# Shaping a minibinder against the protein component of bacterial ribonuclease P

How does a small helical protein grip a surface where positive charges sit among greasy side chains? The protein component of bacterial ribonuclease P presents such a site, with lysines and arginines beside aromatic and aliphatic groups. A binder has to cover the nonpolar parts while leaving the polar ones in contact with water or a suitable partner.

Target sequence: MSTLNFPKSARLLRPAEFKNVFNDPVRFSRNGVIVLARKTASGTARVGLAVAKKHVKRAHERNRIKRLARETFRLHPVRNCGMDCVVLVRHGVAEASNEELRTALNAAWKRLFEQCAAS

Starting binder, 72 residues: DERERRRERRALRLLSKLRDKARAGDDDGAIAAFAAFVFVYAASDSPNMDRLFELALRTYDEVIAERRRRRQ

Predicted structure:
């Protein structure tokens, strides 16, 4: 079993899917990264990303941010919590190092996992 | 560029819709408008979109906070 893959079924891609998350989310914000998350009825867990072109104009930098978000989620126990997560990026995110982004994302996953584990 | 101007006009309409729905207490309509706004924002390279996003986010946060108060 490979835990390194991030299949298409683990992605949020459509506005309606984002709307479901935004309905009553847990929110975490750090260093230009906002994470909004909500438990799913199905028990599946997905990550959607909205990375603004103006903040991250180079395509490989946008892919870097998406990869870090998906990688950190996949490797964290939060992936087993049945939560759909939306990652929004805003001003300042392109200036963050990989370490800073991983720290912010892992802080978000920890916060979500604590809420998932307590229920 | 004409494509970016269309995106900005759509963002303004969605922000207006979000604020109108929020004022009317239509939480579901407001949340839908915010979700649509996020997609337009993500596709845009206009500097004006940062200000619009911050207004949209603030309005959305108020909608969620008010709904939570009503559901207690």

Every structure and outcome here is computed; none of these binders has been made or assayed.

At the start, the binder's second helix lies against target Phe18, Lys19 and Phe22 and reaches toward the loop carrying Lys54. Its third helix runs from target Arg90 past Arg27 to Asp24. All changes are in the binder, and each trial is compared with the best design so far.

## Trial 1: p.Ala43Ser and p.Pro47Gln

Problem: What happens when the end of the second helix and the following loop become more polar?

Solution: The pair is computed to be unfavorable and is dropped. Binder Ser43 loses alanine's faint contact with target Lys53, while Gln47 only grazes target Lys54. Binder Phe53 gains target Arg90, but binder Phe39 loses target Arg14. Removing proline may also loosen the loop.

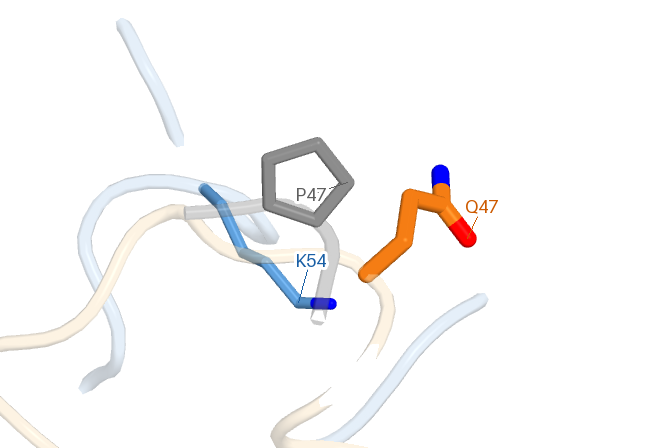
The p.Pro47Gln change near target Lys54, with the old side chain gray, the new one orange and the target blue. The close-ups each come from a single predicted structure, whose polar contacts are dashed; the discussion ignores those that don't recur across predictions.

## Trial 2: p.Asp50Glu and p.Tyr60His

Problem: How does the third helix fare with a longer acid and a smaller ring?

Solution: These changes are predicted to be helpful, and both carry forward. The pose shifts, and the acid at binder position 50 leaves target Lys54 and His55 for a salt bridge with Arg90 and a hydrogen bond to the His91 backbone. Binder His60 keeps tyrosine's hydrogen bond to the target Phe22 backbone and adds contact with Pro25. Either change could account for the gain.

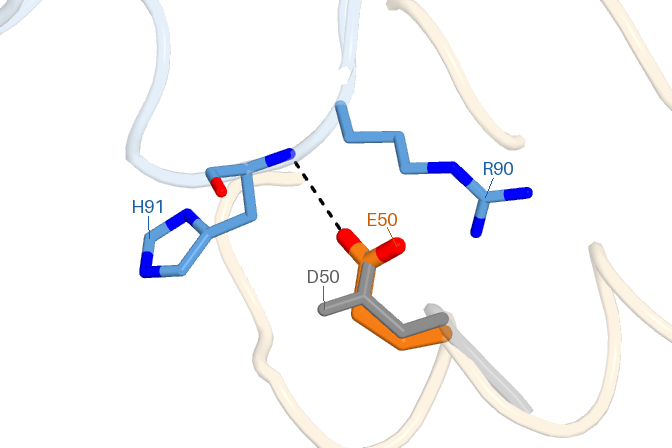
The p.Asp50Glu change beside target Arg90 and His91, with the old binder laid onto the new pose.

## Trial 3: p.Phe34Tyr and p.Glu54Arg

Problem: Can the binder take an added hydroxyl and a reversed charge?

Solution: The prediction is strongly harmful, and the pair is discarded. No reliable bound arrangement emerges, so we can reason only from the old contacts. Binder Phe34 lay against target Phe22, where a hydroxyl might be awkward to bury. Binder Glu54 paired with target Arg90, which would probably repel an arginine.

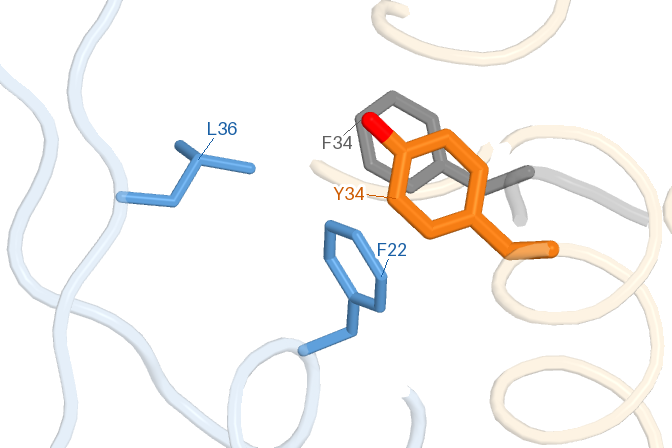
The p.Phe34Tyr change with target Phe22 and Leu36.

## Trial 4: p.Ala36Glu and p.Tyr41Trp

Problem: What do an extra acid and a larger ring do on the second helix?

Solution: Together they are computed to be favorable and join the best design so far. Binder Tyr41 touched target Arg90 and hydrogen-bonded to the His91 backbone; Trp41 instead spreads across Ala52, Leu88 and Arg90. The broad indole plausibly covers this partly greasy patch better. Binder Glu36, like the alanine before it, has no stable partner, though its charge could still matter near a basic target.

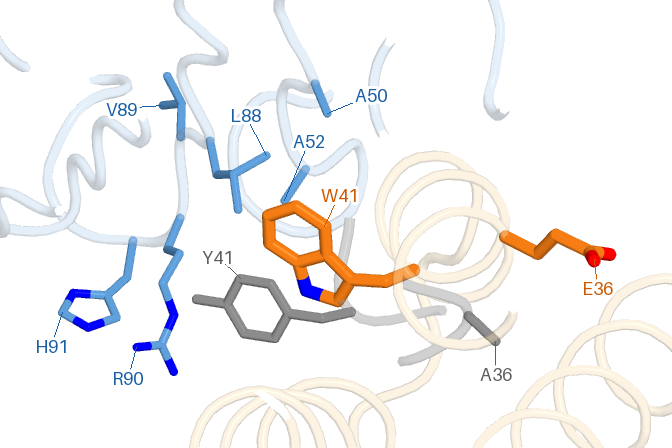
The p.Tyr41Trp and p.Ala36Glu changes, with target Ala50, Ala52, Leu88, Val89, Arg90 and His91.

## Trial 5: p.Glu50His and p.Leu57Gly

Problem: What follows from replacing an acid with histidine and a leucine with glycine?

Solution: This combination is computed to be highly unfavorable and is left behind. Binder His50 touches target His55 and His91 but lacks glutamate's salt bridge to Arg90 and hydrogen bond to His55. Binder Gly57 loses leucine's light contacts with target Arg27 and Ile34, and glycine may also weaken the helix.

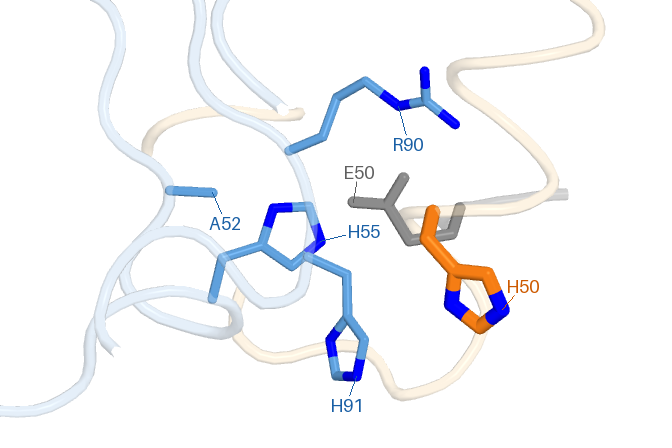
The p.Glu50His change among target Ala52, His55, Arg90 and His91.

## Trial 6: p.Ala32Ile and p.Phe34Leu

Problem: Are nonpolar side chains interchangeable on the second helix?

Solution: These swaps are predicted to be very harmful, and neither stays. The complex cannot be modelled with confidence. Binder Ala32 sat against target Lys19, where branched isoleucine may not fit, and leucine may be a poor substitute for binder Phe34 against target Phe22. Both explanations are guesses from the earlier structure.

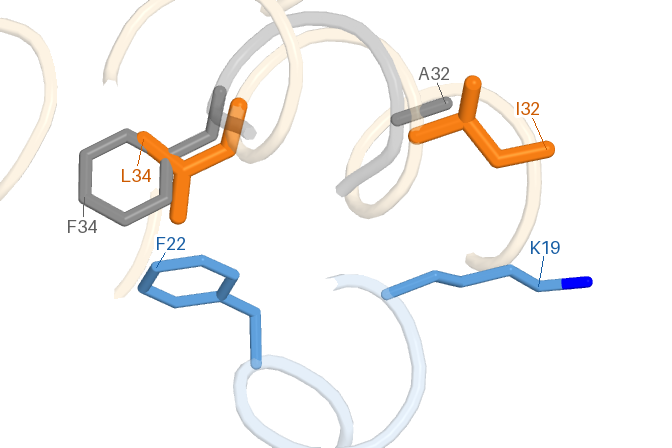
The p.Phe34Leu and p.Ala32Ile changes near target Lys19 and Phe22.

## Trial 7: p.Ala42Leu and p.Arg67Glu

Problem: How does added bulk on one helix combine with a charge reversal on another?

Solution: The computed effect is strongly unfavorable, so the pair is dropped. Binder Leu42 still touches target Ala50 but loses the backbone hydrogen bond with Lys53, and binder Trp41 slips off target Ala52 and Arg90. Binder Glu67 gives up arginine's hydrogen bonds to target Asn23 and puts a negative charge close to Asp24, where repulsion is likely.

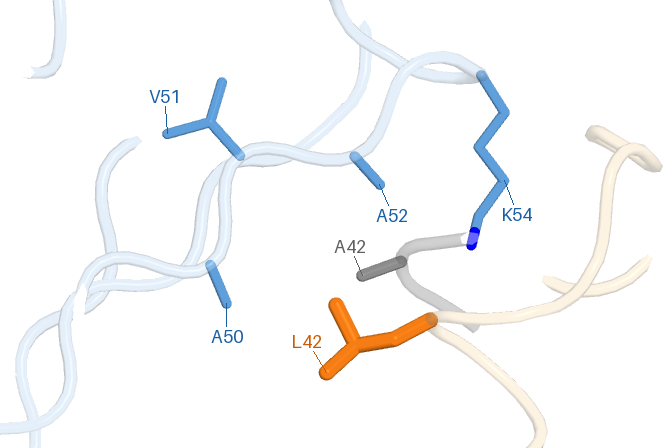
The p.Ala42Leu change beside target Ala50, Val51, Ala52 and Lys54.

## Trial 8: p.Phe53Val and p.Ile64Phe

Problem: What if the third helix loses a ring in one place and gains one in another?

Solution: The exchange is predicted to be severely harmful and is not kept. Binder Phe53 spanned target Ile34, Leu88 and Arg90; valine reaches only Arg90, probably leaving nonpolar surface uncovered. At binder position 64, phenylalanine keeps target Asn23 but trades Pro25 for Asp24, a less natural neighbor for a greasy ring.

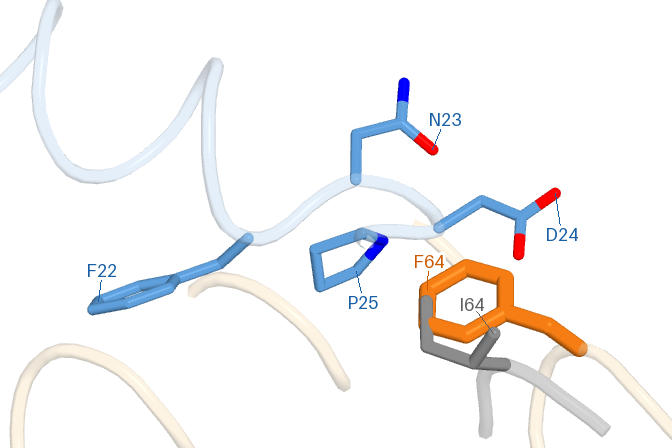
The p.Ile64Phe change with target Phe22, Asn23, Asp24 and Pro25.

## Trial 9: p.Ala32Glu and p.Phe39Leu

Problem: How does the second helix respond to another acid and one less ring?

Solution: The result is computed to be unfavorable, and both changes are set aside. Binder Glu32 merely brushes target Lys19, which alanine rested against, and forms no salt bridge. Binder Leu39 keeps target Pro15 and Phe18 but misses Leu13 and Arg14, suggesting that this patch suits phenylalanine's reach.

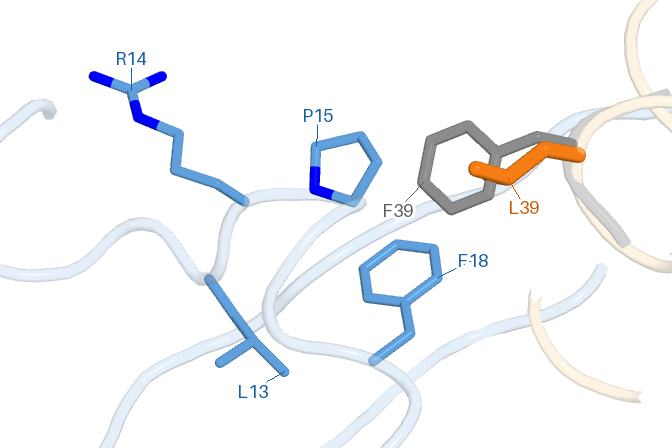
The p.Phe39Leu change with target Leu13, Arg14, Pro15 and Phe18.

## Trial 10: p.Arg67Gln

Problem: What does a neutral amide do in place of arginine?

Solution: This lone change is predicted to be helpful and carries forward. Binder Gln67 keeps a hydrogen bond to target Asn23 but loses the one to its backbone, while binder Ile64 gains contact with target Asp24. The contacts do not fully explain the gain. Glutamine may help by shedding positive charge against a basic target without bringing an acid near Asp24.

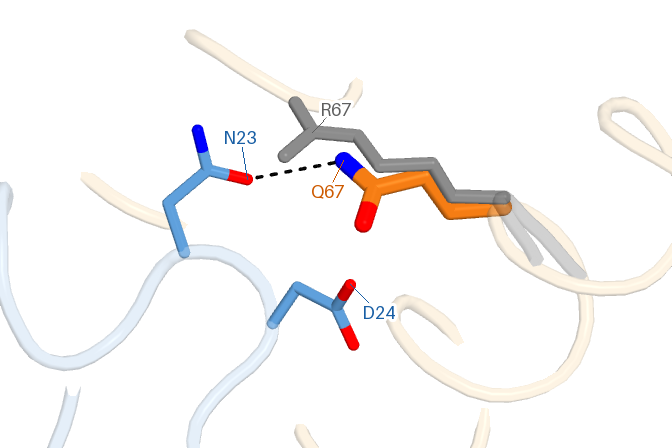
The p.Arg67Gln change beside target Asn23 and Asp24.

## Trial 11: p.Ala32Gly and p.Pro47Ser

Problem: Do two more flexible residues make a difference?

Solution: They are predicted to be harmless but bring no gain, so they are not kept. Binder Gly32 touches target Lys19 more lightly than alanine, and Ser47 skims target Lys54 as proline did. Neither original side chain seems essential.

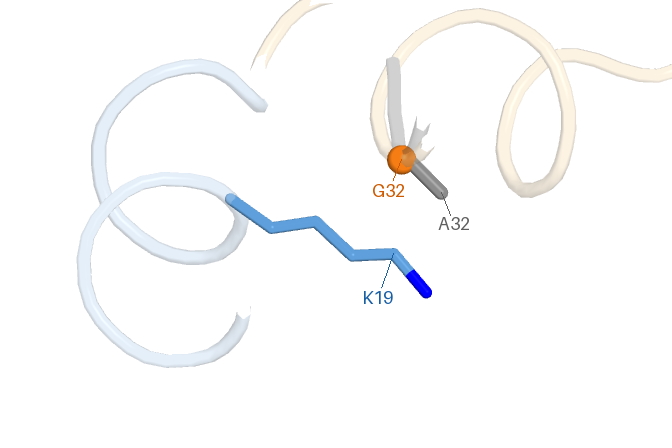
The p.Ala32Gly change near target Lys19.

## Trial 12: p.Ala42Lys and p.Asp45Glu

Problem: Is there room for longer charged side chains where the second helix ends?

Solution: The computed effect is neutral, and the best design so far stands. Binder Lys42 retains the contact with target Ala50 and the backbone hydrogen bond with Lys53, so size alone is no obstacle here. Binder Glu45, like aspartate, stays on the fringe of target Lys53 and Lys54.

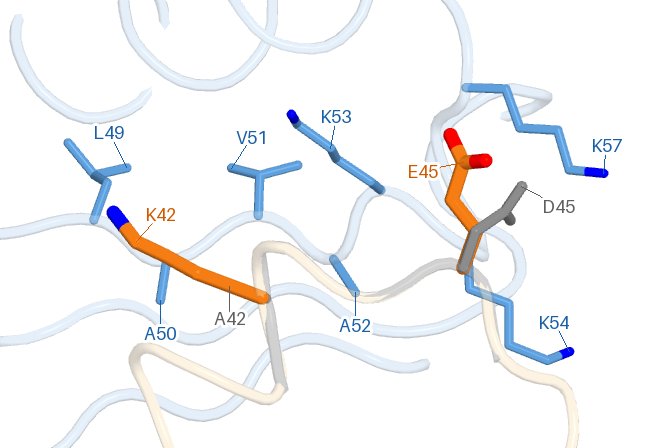
The p.Ala42Lys and p.Asp45Glu changes, with target Leu49 through Lys54 and Lys57.

## Trial 13: p.Asp45Gln and p.Arg71Gln

Problem: What happens when an acid and a base both become amides?

Solution: Predicted binding is about the same, and the pair is not adopted. Binder Gln45 remains loosely near target Lys53 and Lys54. Binder Gln71 loses arginine's salt bridge to target Asp24, perhaps at little cost because binder Arg68 also serves that acid.

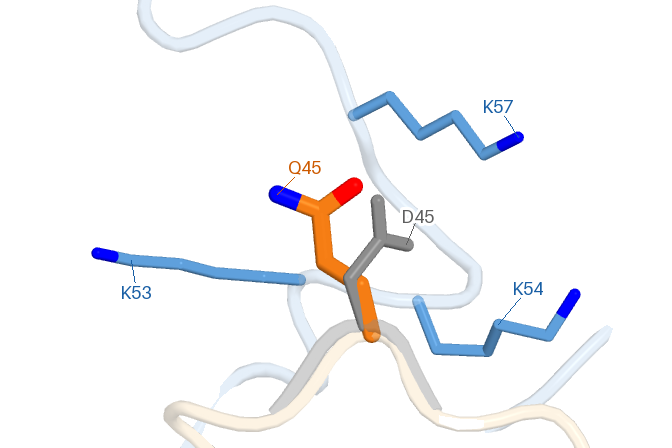
The p.Asp45Gln change near target Lys53, Lys54 and Lys57.

## Trial 14: p.Ile31Leu and p.Leu57Trp

Problem: What comes of reshaping one nonpolar side chain and enlarging another?

Solution: The pair is predicted to be harmless, without an advantage, and is passed over. Binder Leu31 meets target Lys19, Phe22 and Asn23, as isoleucine did. Binder Trp57 extends beyond target Arg27 to Ile34 and Leu36, but contacts with target Phe18, Lys19 and Pro25 are lost elsewhere, possibly cancelling the benefit.

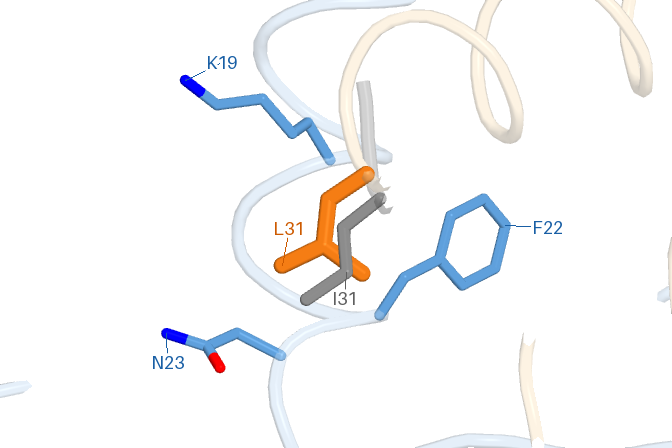
The p.Ile31Leu change with target Lys19, Phe22 and Asn23.

## Trial 15: p.Ser46Lys and p.Glu50Asp

Problem: How does a lysine in the loop combine with a return to the shorter acid?

Solution: These changes are computed to make no real difference and do not carry forward. Binder Lys46, like serine, hardly meets target Lys54. Binder Asp50 gives up the salt bridge with target Arg90 but keeps a hydrogen bond to His55 and touches Lys54. Either acid appears workable.

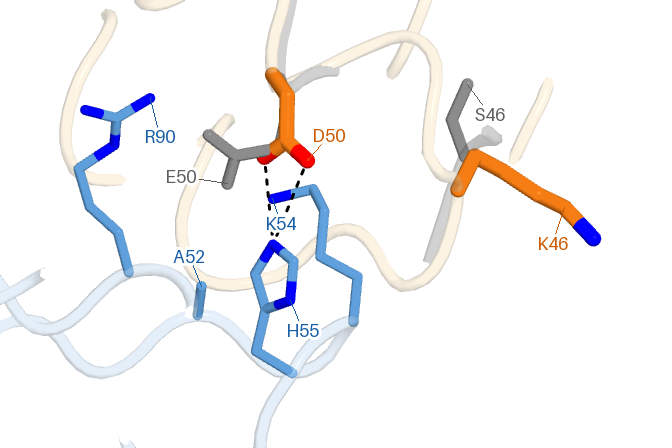
The p.Glu50Asp and p.Ser46Lys changes, with target Ala52, Lys54, His55 and Arg90.

## Trial 16: p.Glu54Tyr and p.Arg68Leu

Problem: Can bulky uncharged residues stand in for two charged ones?

Solution: The substitution is predicted to be harmful and is dropped. Binder Tyr54 loses the salt bridge with target Arg90 and finds no replacement. Binder Leu68 can make neither arginine's salt bridge to target Asp24 nor its hydrogen bond to the Pro25 backbone. These lost polar links are the likely cost.

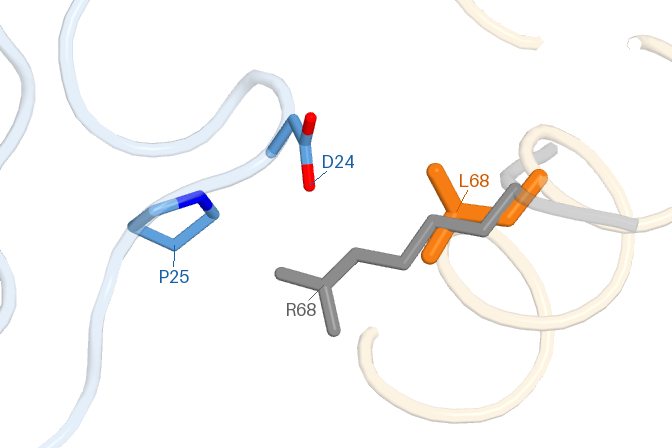
The p.Arg68Leu change near target Asp24 and Pro25.

## Trial 17: p.Leu18Gln and p.His60Thr

Problem: What do an amide on the first helix and a short side chain on the third do?

Solution: They are computed to be unfavorable and are discarded. Binder Thr60 loses histidine's hydrogen bond to the target Phe22 backbone and its contact with Pro25, probably for lack of reach. Binder position 18 has no lasting target contact with either side chain, though glutamine could disturb the binder's own fold.

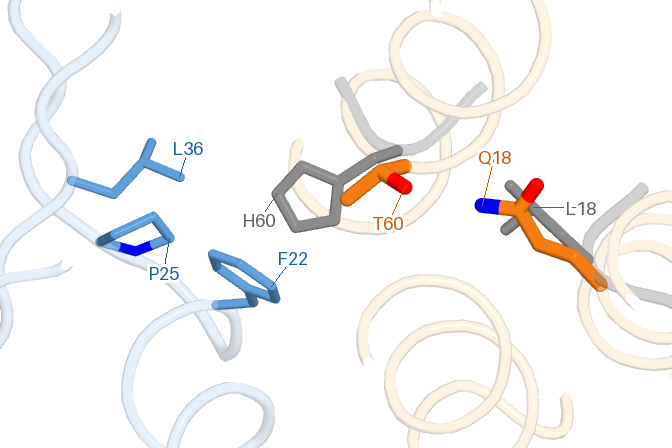
The p.His60Thr and p.Leu18Gln changes, with target Phe22, Pro25 and Leu36.

## Trial 18: p.Trp41Phe and p.Ile64Gly

Problem: What is the effect of shrinking two nonpolar side chains?

Solution: A strongly harmful effect is predicted, and neither change stays. Binder Phe41 keeps target Arg90 but loses Ala52 and Leu88, and nearby backbone hydrogen bonds to target Lys53 and Lys54 disappear. Binder Gly64 loses target Pro25 and only brushes Asp24. Reduced coverage at both ends of the site probably contributes.

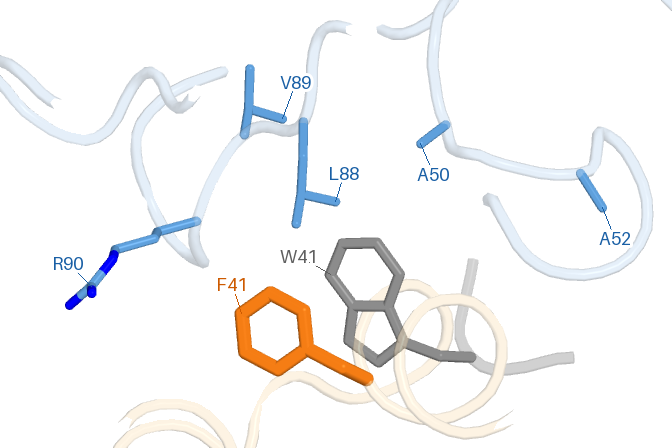
The p.Trp41Phe change with target Ala50, Ala52, Leu88, Val89 and Arg90.

## The resulting design

The overall best is the design from trial 10, carrying p.Ala36Glu, p.Tyr41Trp, p.Asp50Glu, p.Tyr60His and p.Arg67Gln. It is computed to be far more favorable than the start, with a confidently predicted interface.

Final sequence: DERERRRERRALRLLSKLRDKARAGDDDGAIAAFAEFVFVWAASDSPNMERLFELALRTHDEVIAEQRRRRQ

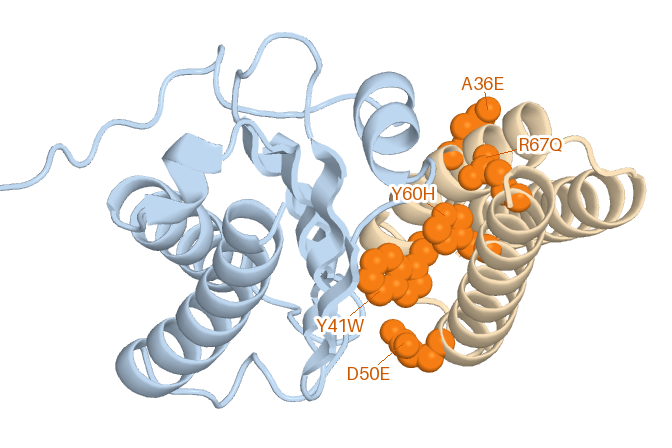
The whole final complex, with the target pale blue, the binder pale orange and side chains that differ from the start as orange spheres.

## What this target wants from a binder

Most changes came in pairs, so preferences at single positions are largely inferences. The predictions favor broad aromatic side chains over the target's nonpolar patches: binder Phe34 at target Phe22, Phe39 at Leu13, Pro15 and Phe18, Trp41 at Ala52 and Leu88, and Phe53 at Ile34 and Leu88. They also favor aliphatic side chains at binder positions 31 and 64, a small residue at 32, and leucine or tryptophan at 57.

Among polar contacts, they favor acids at binder positions 50 and 54, facing target His55 and Arg90, and binder Arg68 opposite target Asp24. Binder His60 reaches the target Phe22 backbone, and neutral Gln67 meets target Asn23. Backbone hydrogen bonds from binder positions 42 and 44 hold target Lys53 and Lys54, while side chains at binder positions 45 to 47 seem more forgiving.

The predictions argue against shrinking the aromatic anchors, stripping positions 57 or 64 down to glycine, and placing a base opposite target Arg90 or an acid beside target Asp24.